# Mutating a nanobody against a bacterial EthD domain-containing protein

Target, an EthD domain-containing protein: MNLIVLYPQPENVEKFESDYSTHKKLLHDKMNIPMDQKPYTITKFLSGPNGKPQYFQMFTMPFNSAEELEKALSSPAMQEVAADANRISSGGAPTILIGKSS

Starting nanobody (both chains are numbered sequentially): QVQLQESGGGLVQPGGSLRLSCIASGRTSSIYAIGWFRQVPGKERTFVSGITWSGGSTYYVNSVKGRFTISRDRAKNTVYLQMNSLKPEDTAVYYCAASTRTRIFGYWGQGTQVTVSS

A model of the two together, with the target as the first chain:
Amino acid sequence: MNLIVLYPQPENVEKFESDYSTHKKLLHDKMNIPMDQKPYTITKFLSGPNGKPQYFQMFTMPFNSAEELEKALSSPAMQEVAADANRISSGGAPTILIGKSS
Amino acid sequence: QVQLQESGGGLVQPGGSLRLSCIASGRTSSIYAIGWFRQVPGKERTFVSGITWSGGSTYYVNSVKGRFTISRDRAKNTVYLQMNSLKPEDTAVYYCAASTRTRIFGYWGQGTQVTVSS
Repeated sequence: MNLIVLYPQPENVEKFESDYSTHKKLLHDKMNIPMDQKPYTITKFLSGPNGKPQYFQMFTMPFNSAEELEKALSSPAMQEVAADANRISSGGAPTILIGKSS
Repeated sequence: QVQLQESGGGLVQPGGSLRLSCIASGRTSSIYAIGWFRQVPGKERTFVSGITWSGGSTYYVNSVKGRFTISRDRAKNTVYLQMNSLKPEDTAVYYCAASTRTRIFGYWGQGTQVTVSS
């Protein structure tokens, strides 16, 4: 099961990158992820034939089950991480998707 | 679509108490969590406290722990913020916001003013 967070195009890319660096540290702290581990991927979307995409960045974190994903989303610590994700997303509220890889 | 309406703000002396309410309407079955934020003019909104809808798990930032209590009444689709031992530093516009399973704090109320002044 994958937790996916999509960030709309920010008002200022440099500010978003700086804020996101700090956001990742908060995520590691609140989720008890060692700083030398990265159990997630970050994808930045490039301009294509149709110009700038709707989203700037995608965060993907795999979980072993839907139950583990729900437990993480329901945890008290994730509320602060969620609030920070919203704060840094100047282009609008981030979108959450839940999916399976095949 | 979720709509949120805050109430309960006002003027209070230091050490006083207020209880804020946040009533949710619309597609309330999609709500995953409700949080309280506050904003001082010229500054970014800051997270204060949150509660998950199903499990009732609560979270507080350090500056309000022991003074503020968040709770919910699922039958009334309402979240409360009981604010005790209020300080001048708590003066702000307070907003409630909802996360759904597709949006991280994507729905916001209009705000209610809390003023703590002697």

All structures and binding outcomes here are computed, and none has been measured.

## 1. Position 104 in CDR3

If I104->A were the only difference from the starting design, would predicted binding remain the same? No, it would drop sharply. The binder's I104 packs against target V5, A82, P94 and I96, while its backbone hydrogen-bonds to N86 and P94. Alanine yields no reliable pose, probably because it is too small to fill this hydrophobic site.

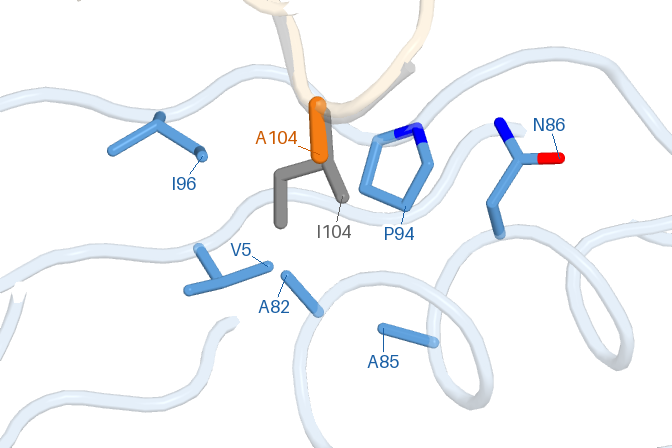
I104->A near target V5, A82, P94 and I96, with the old side chain gray, the new one orange and target residues blue. Dashes in these pictures mark polar contacts in a single prediction; some don't hold up in repeat predictions, and the text doesn't count them.

## 2. Positions 51, 52 and 59 in CDR2

How would predicted binding shift with I51->Y + T52->I + Y59->V? It would strengthen, making this mutant the working design. I52 packs against target S74 and Q79, which threonine only grazed. V59 keeps tyrosine's packing on target P76, Q79 and E80, but loses A77 and the hydrogen bonds to K30 and E80. Target Q79 also loses its bonds to the backbone at 51 and 57 and its contact with framework F47. Better nonpolar packing may outweigh these losses, though no single mutation can be credited.

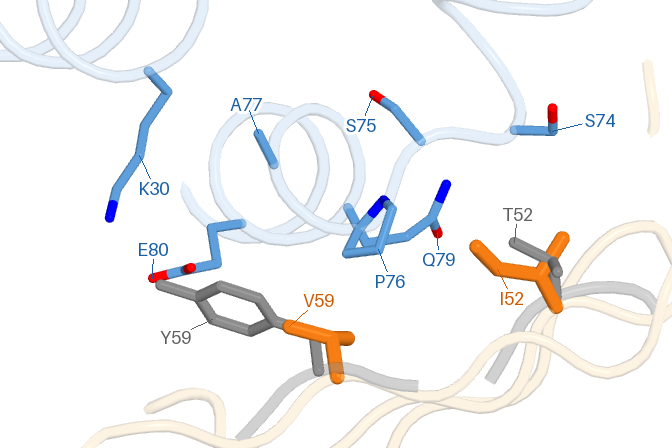
Y59->V and T52->I near target S74, P76, Q79 and E80.

## 3. Positions 58 and 59 in CDR2

What's the predicted verdict on T58->V + V59->I? Very unfavourable, with much weaker binding. T58 only brushed target P76, while V59 rested on P76, Q79 and E80. The mutant has no dependable pose. Isoleucine may fit that helical surface poorly, but either mutation could be responsible.

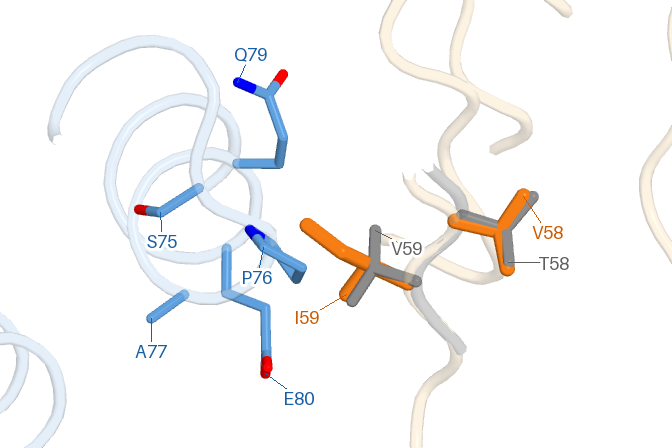
V59->I and T58->V laid onto the earlier pose, near target P76, Q79 and E80.

## 4. Positions 101 and 102 in CDR3

Does the R101->Y + T102->S mutant show higher predicted affinity than the working design? No, it is lower. Tyrosine gives up arginine's salt bridge to target E70, and binder Y32 loses its hydrogen bond to the backbone of target S74. S102 keeps the backbone bond to target I96. The cost cannot be assigned to either mutation alone.

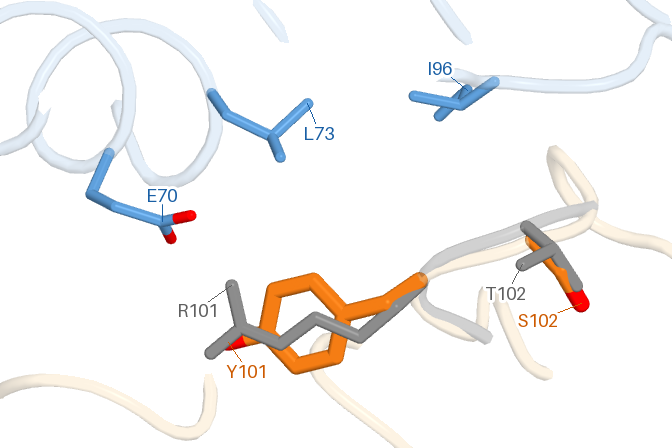
T102->S and R101->Y near target E70, L73 and I96.

## 5. Position 33 in CDR1

With only A33->L, would predicted binding stay the same? No, it would fall steeply. Alanine makes glancing contact with target Q79, and leucine leaves no trustworthy pose. There is probably room here only for a small side chain.

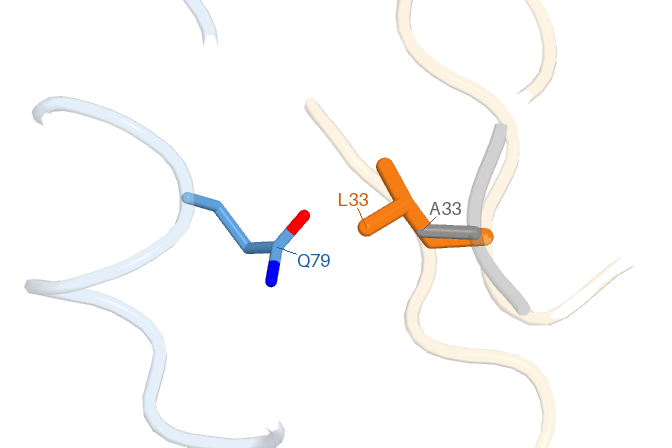
A33->L laid onto the earlier pose, near target Q79.

## 6. Position 58 in CDR2 and 104 in CDR3

How would binding shift if the binder took on T58->D + I104->Y? It is predicted to weaken greatly, and no convincing pose emerges. Tyrosine may be too bulky for isoleucine's site among target V5, A82, P94 and I96, although the new charge near target P76 could also contribute.

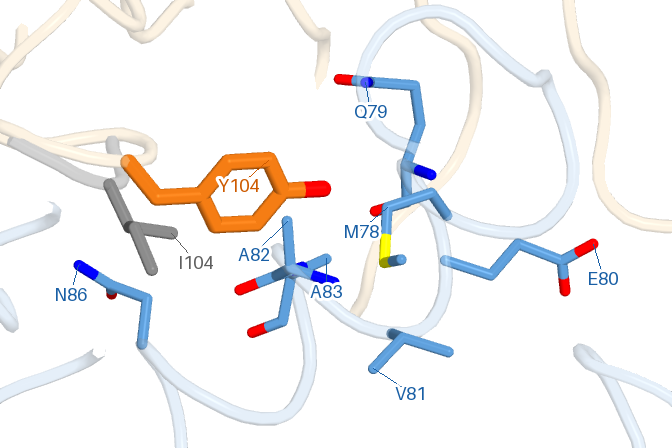
I104->Y laid onto the earlier pose, near target A82, A83 and N86.

## 7. Position 32 in CDR1

What's the verdict on Y32->I? Unfavourable, with far weaker predicted binding. Tyrosine packs against target L73 and S74 and hydrogen-bonds to the S74 backbone. Isoleucine holds no lasting contact, presumably lacking the reach and the hydroxyl. Packing also lapses between binder E44 and target R87, and between binder V59 and target Q79.

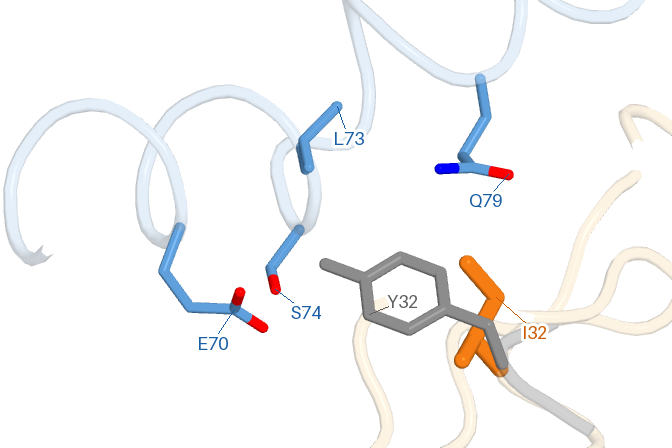
Y32->I near target E70, L73 and S74.

## 8. Position 51 in CDR2

Does the Y51->I mutant show enhanced affinity? Yes, it is predicted to, and it becomes the working design. Restoring isoleucine recovers the backbone hydrogen bond to target Q79, so this side chain probably helps by positioning the backbone. The gain in mutant 2 therefore seems to have come from position 52, 59 or both.

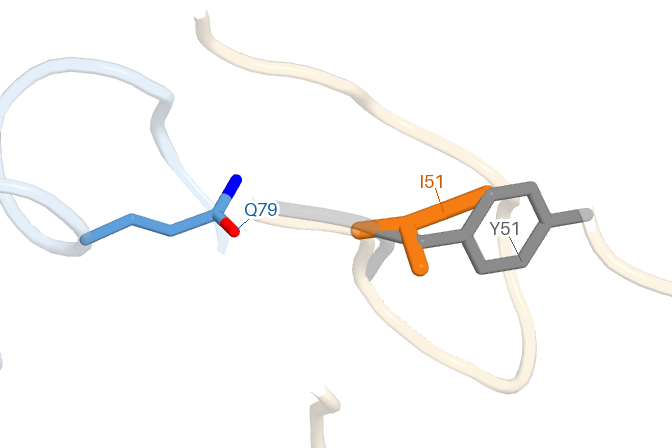
Y51->I near target Q79.

## 9. Positions 57 and 59 in CDR2

If S57->Y + V59->L were the only differences, would predicted binding hold? No, it would decrease greatly, leaving no credible pose. S57 lay lightly against target S74, P76 and Q79, with V59 packed alongside. Either larger side chain might disturb the fit against this helix.

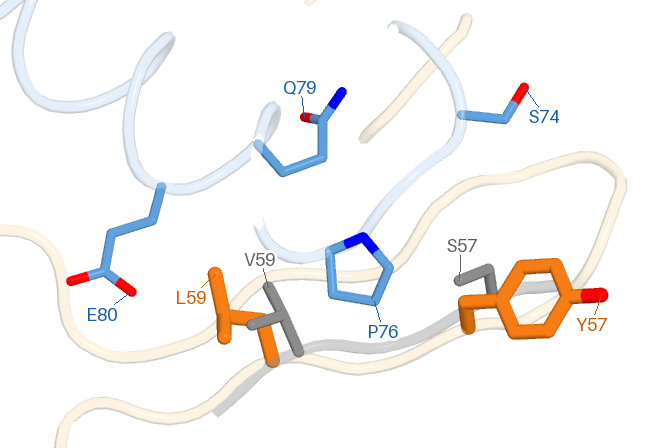
V59->L and S57->Y near target S74, P76, Q79 and E80.

## 10. Position 57 in CDR2

How would S57->G shift predicted binding? It would weaken it. Serine's light contacts disappear, and target Q79 loses both its bond to the binder's I51 backbone and its packing with V59. Binder Y32 gains a hydrogen bond to target S74, but glycine's flexibility may loosen CDR2.

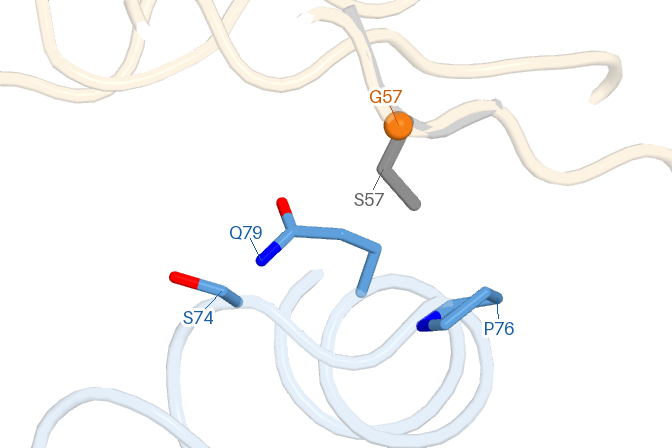
S57->G near target S74, P76 and Q79.

## 11. Positions 101, 102 and 104 in CDR3

What's the predicted verdict on R101->Y + T102->Q + I104->L? Strongly unfavourable. The salt bridge to target E70 goes, and L104 no longer packs on target V5, though the backbone bonds from 102 and 104 survive. Leucine's different branching may suit the site poorly, but these contacts do not clearly explain so large a drop.

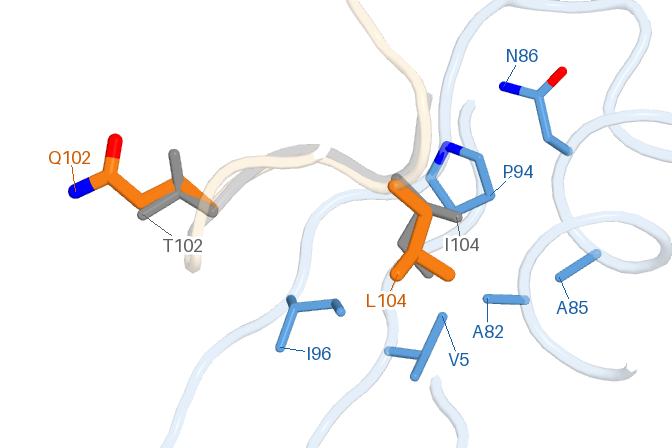
I104->L and T102->Q near target V5, A82, P94 and I96.

## 12. Position 102 in CDR3

Does the T102->V mutant have enhanced predicted affinity? No, it is comparable, and threonine stays. Both residues bond to target I96 backbone to backbone. Valine has nearly the same shape, so the hydroxyl appears dispensable.

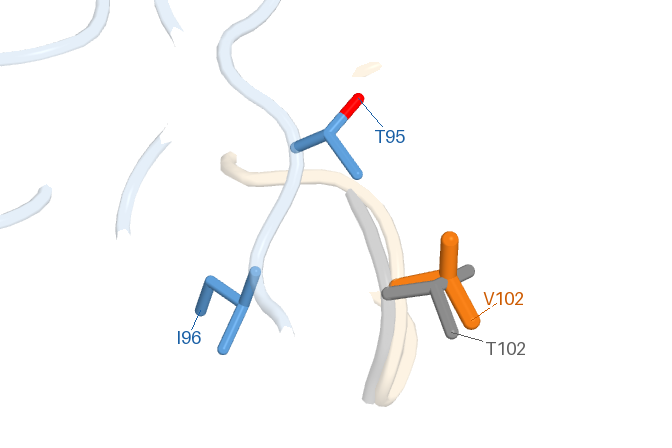
T102->V near target T95 and I96.

## 13. Position 57 in CDR2, 102 and 106 in CDR3

With S57->G + T102->I + G106->F, would predicted binding remain the same? No, it would be far weaker, with no reliable pose. G106 only skimmed target A93, where a phenyl ring may not fit. However, S57->G was already costly alone, and the effect of I102 beside target I96 is unresolved.

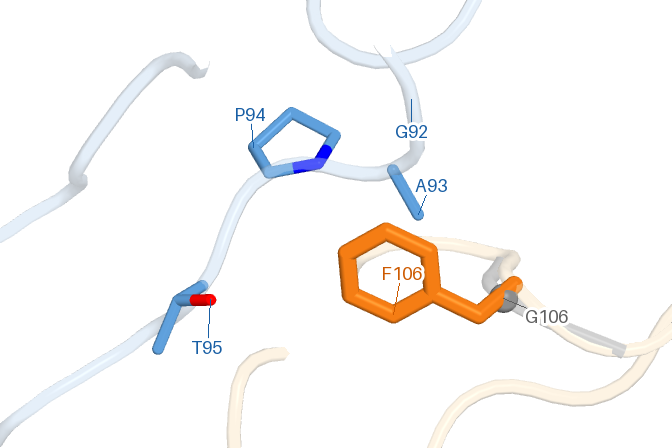
G106->F laid onto the earlier pose, near target A93, P94 and T95.

## 14. Position 58 in CDR2 and 104 in CDR3

How would predicted binding respond to T58->F + I104->V? It would hardly shift, so neither mutation is kept. F58, like threonine, just grazes target P76 and Q79. V104 loses target V5 but retains A82, P94, I96 and its backbone bonds, perhaps because it branches like isoleucine. Elsewhere, the binder's S57 backbone bonds to target Q79, while Y32 stops packing on target L73.

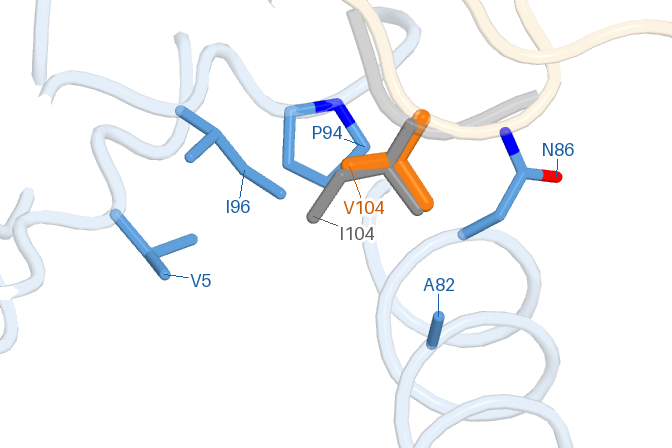
I104->V near target V5, A82, P94 and I96.

## 15. Position 33 in CDR1 and 103 in CDR3

What's the verdict on A33->S + R103->K? Favourable: predicted binding improves, and this becomes the working design. K103 hydrogen-bonds to target T95, which arginine only brushed, and the binder's S57 backbone gains a bond to target Q79. S33 makes no consistent contact. Lysine is the more visible explanation, but serine could help indirectly.

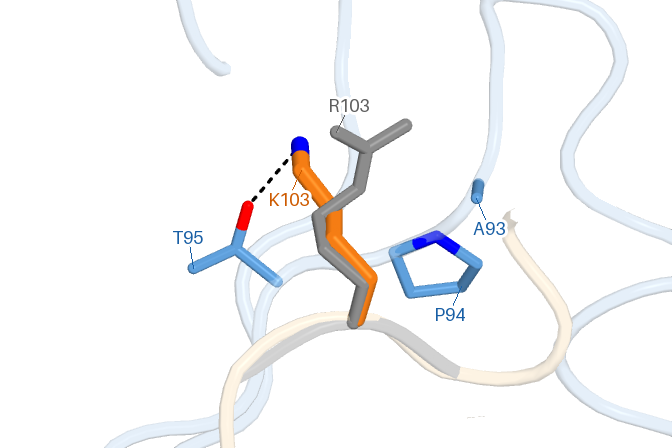
R103->K near target A93, P94 and T95.

## 16. Position 101 in CDR3

Does the R101->Y mutant show enhanced predicted affinity? No, it is about equal, and arginine stays. Tyrosine loses the salt bridge to target E70 and only skims I96. The bridge thus seems dispensable here, suggesting that the accompanying mutations mattered in mutants 4 and 11, although their backgrounds differed.

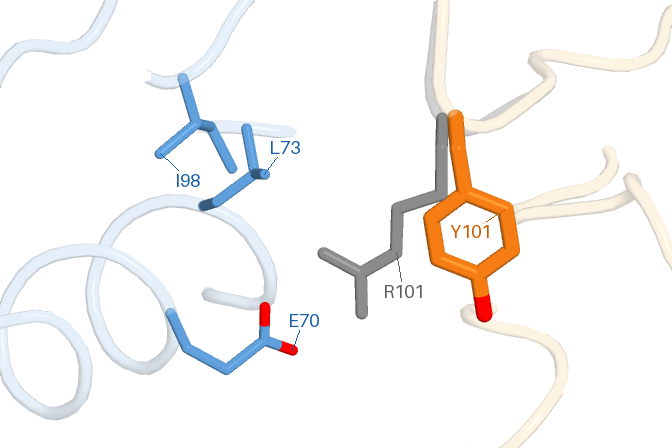
R101->Y near target E70, L73 and I98.

## The resulting design

The best design is mutant 15, which differs from the start by A33->S + T52->I + Y59->V + R103->K. It has a confidently modelled interface and far better predicted binding.

Final nanobody: QVQLQESGGGLVQPGGSLRLSCIASGRTSSIYSIGWFRQVPGKERTFVSGIIWSGGSTVYVNSVKGRFTISRDRAKNTVYLQMNSLKPEDTAVYYCAASTRTKIFGYWGQGTQVTVSS

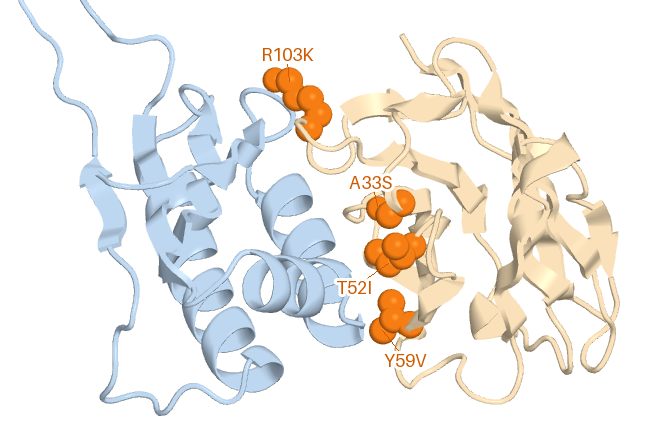
The final complex, with the target pale blue, the binder pale orange and side chains that differ from the start as orange spheres.

## What does this target want from a binder?

In CDR3, the predictions favor isoleucine, or possibly valine, at 104 against target A82, P94 and I96. Beside it, F105 packs on target A82, A83 and N86, and K103 bonds to T95. Position 102 binds through its backbone and accepts threonine or valine, while 101 need not be charged.

Along the target's helical surface, they favor Y32 against L73 and S74, and I51, I52, S57 and V59 around Q79. Framework F37, F47 and E44 cover target A83, E80 and R87, though these binder positions, like F105, were never varied.

The predictions argue against alanine at 104, isoleucine at 32, leucine at 33, tyrosine at 51 and glycine at 57. Leucine or tyrosine at 104, isoleucine or leucine at 59, and aromatic rings at 57 or 106 are also suspect, but fared badly only in combination with other mutations.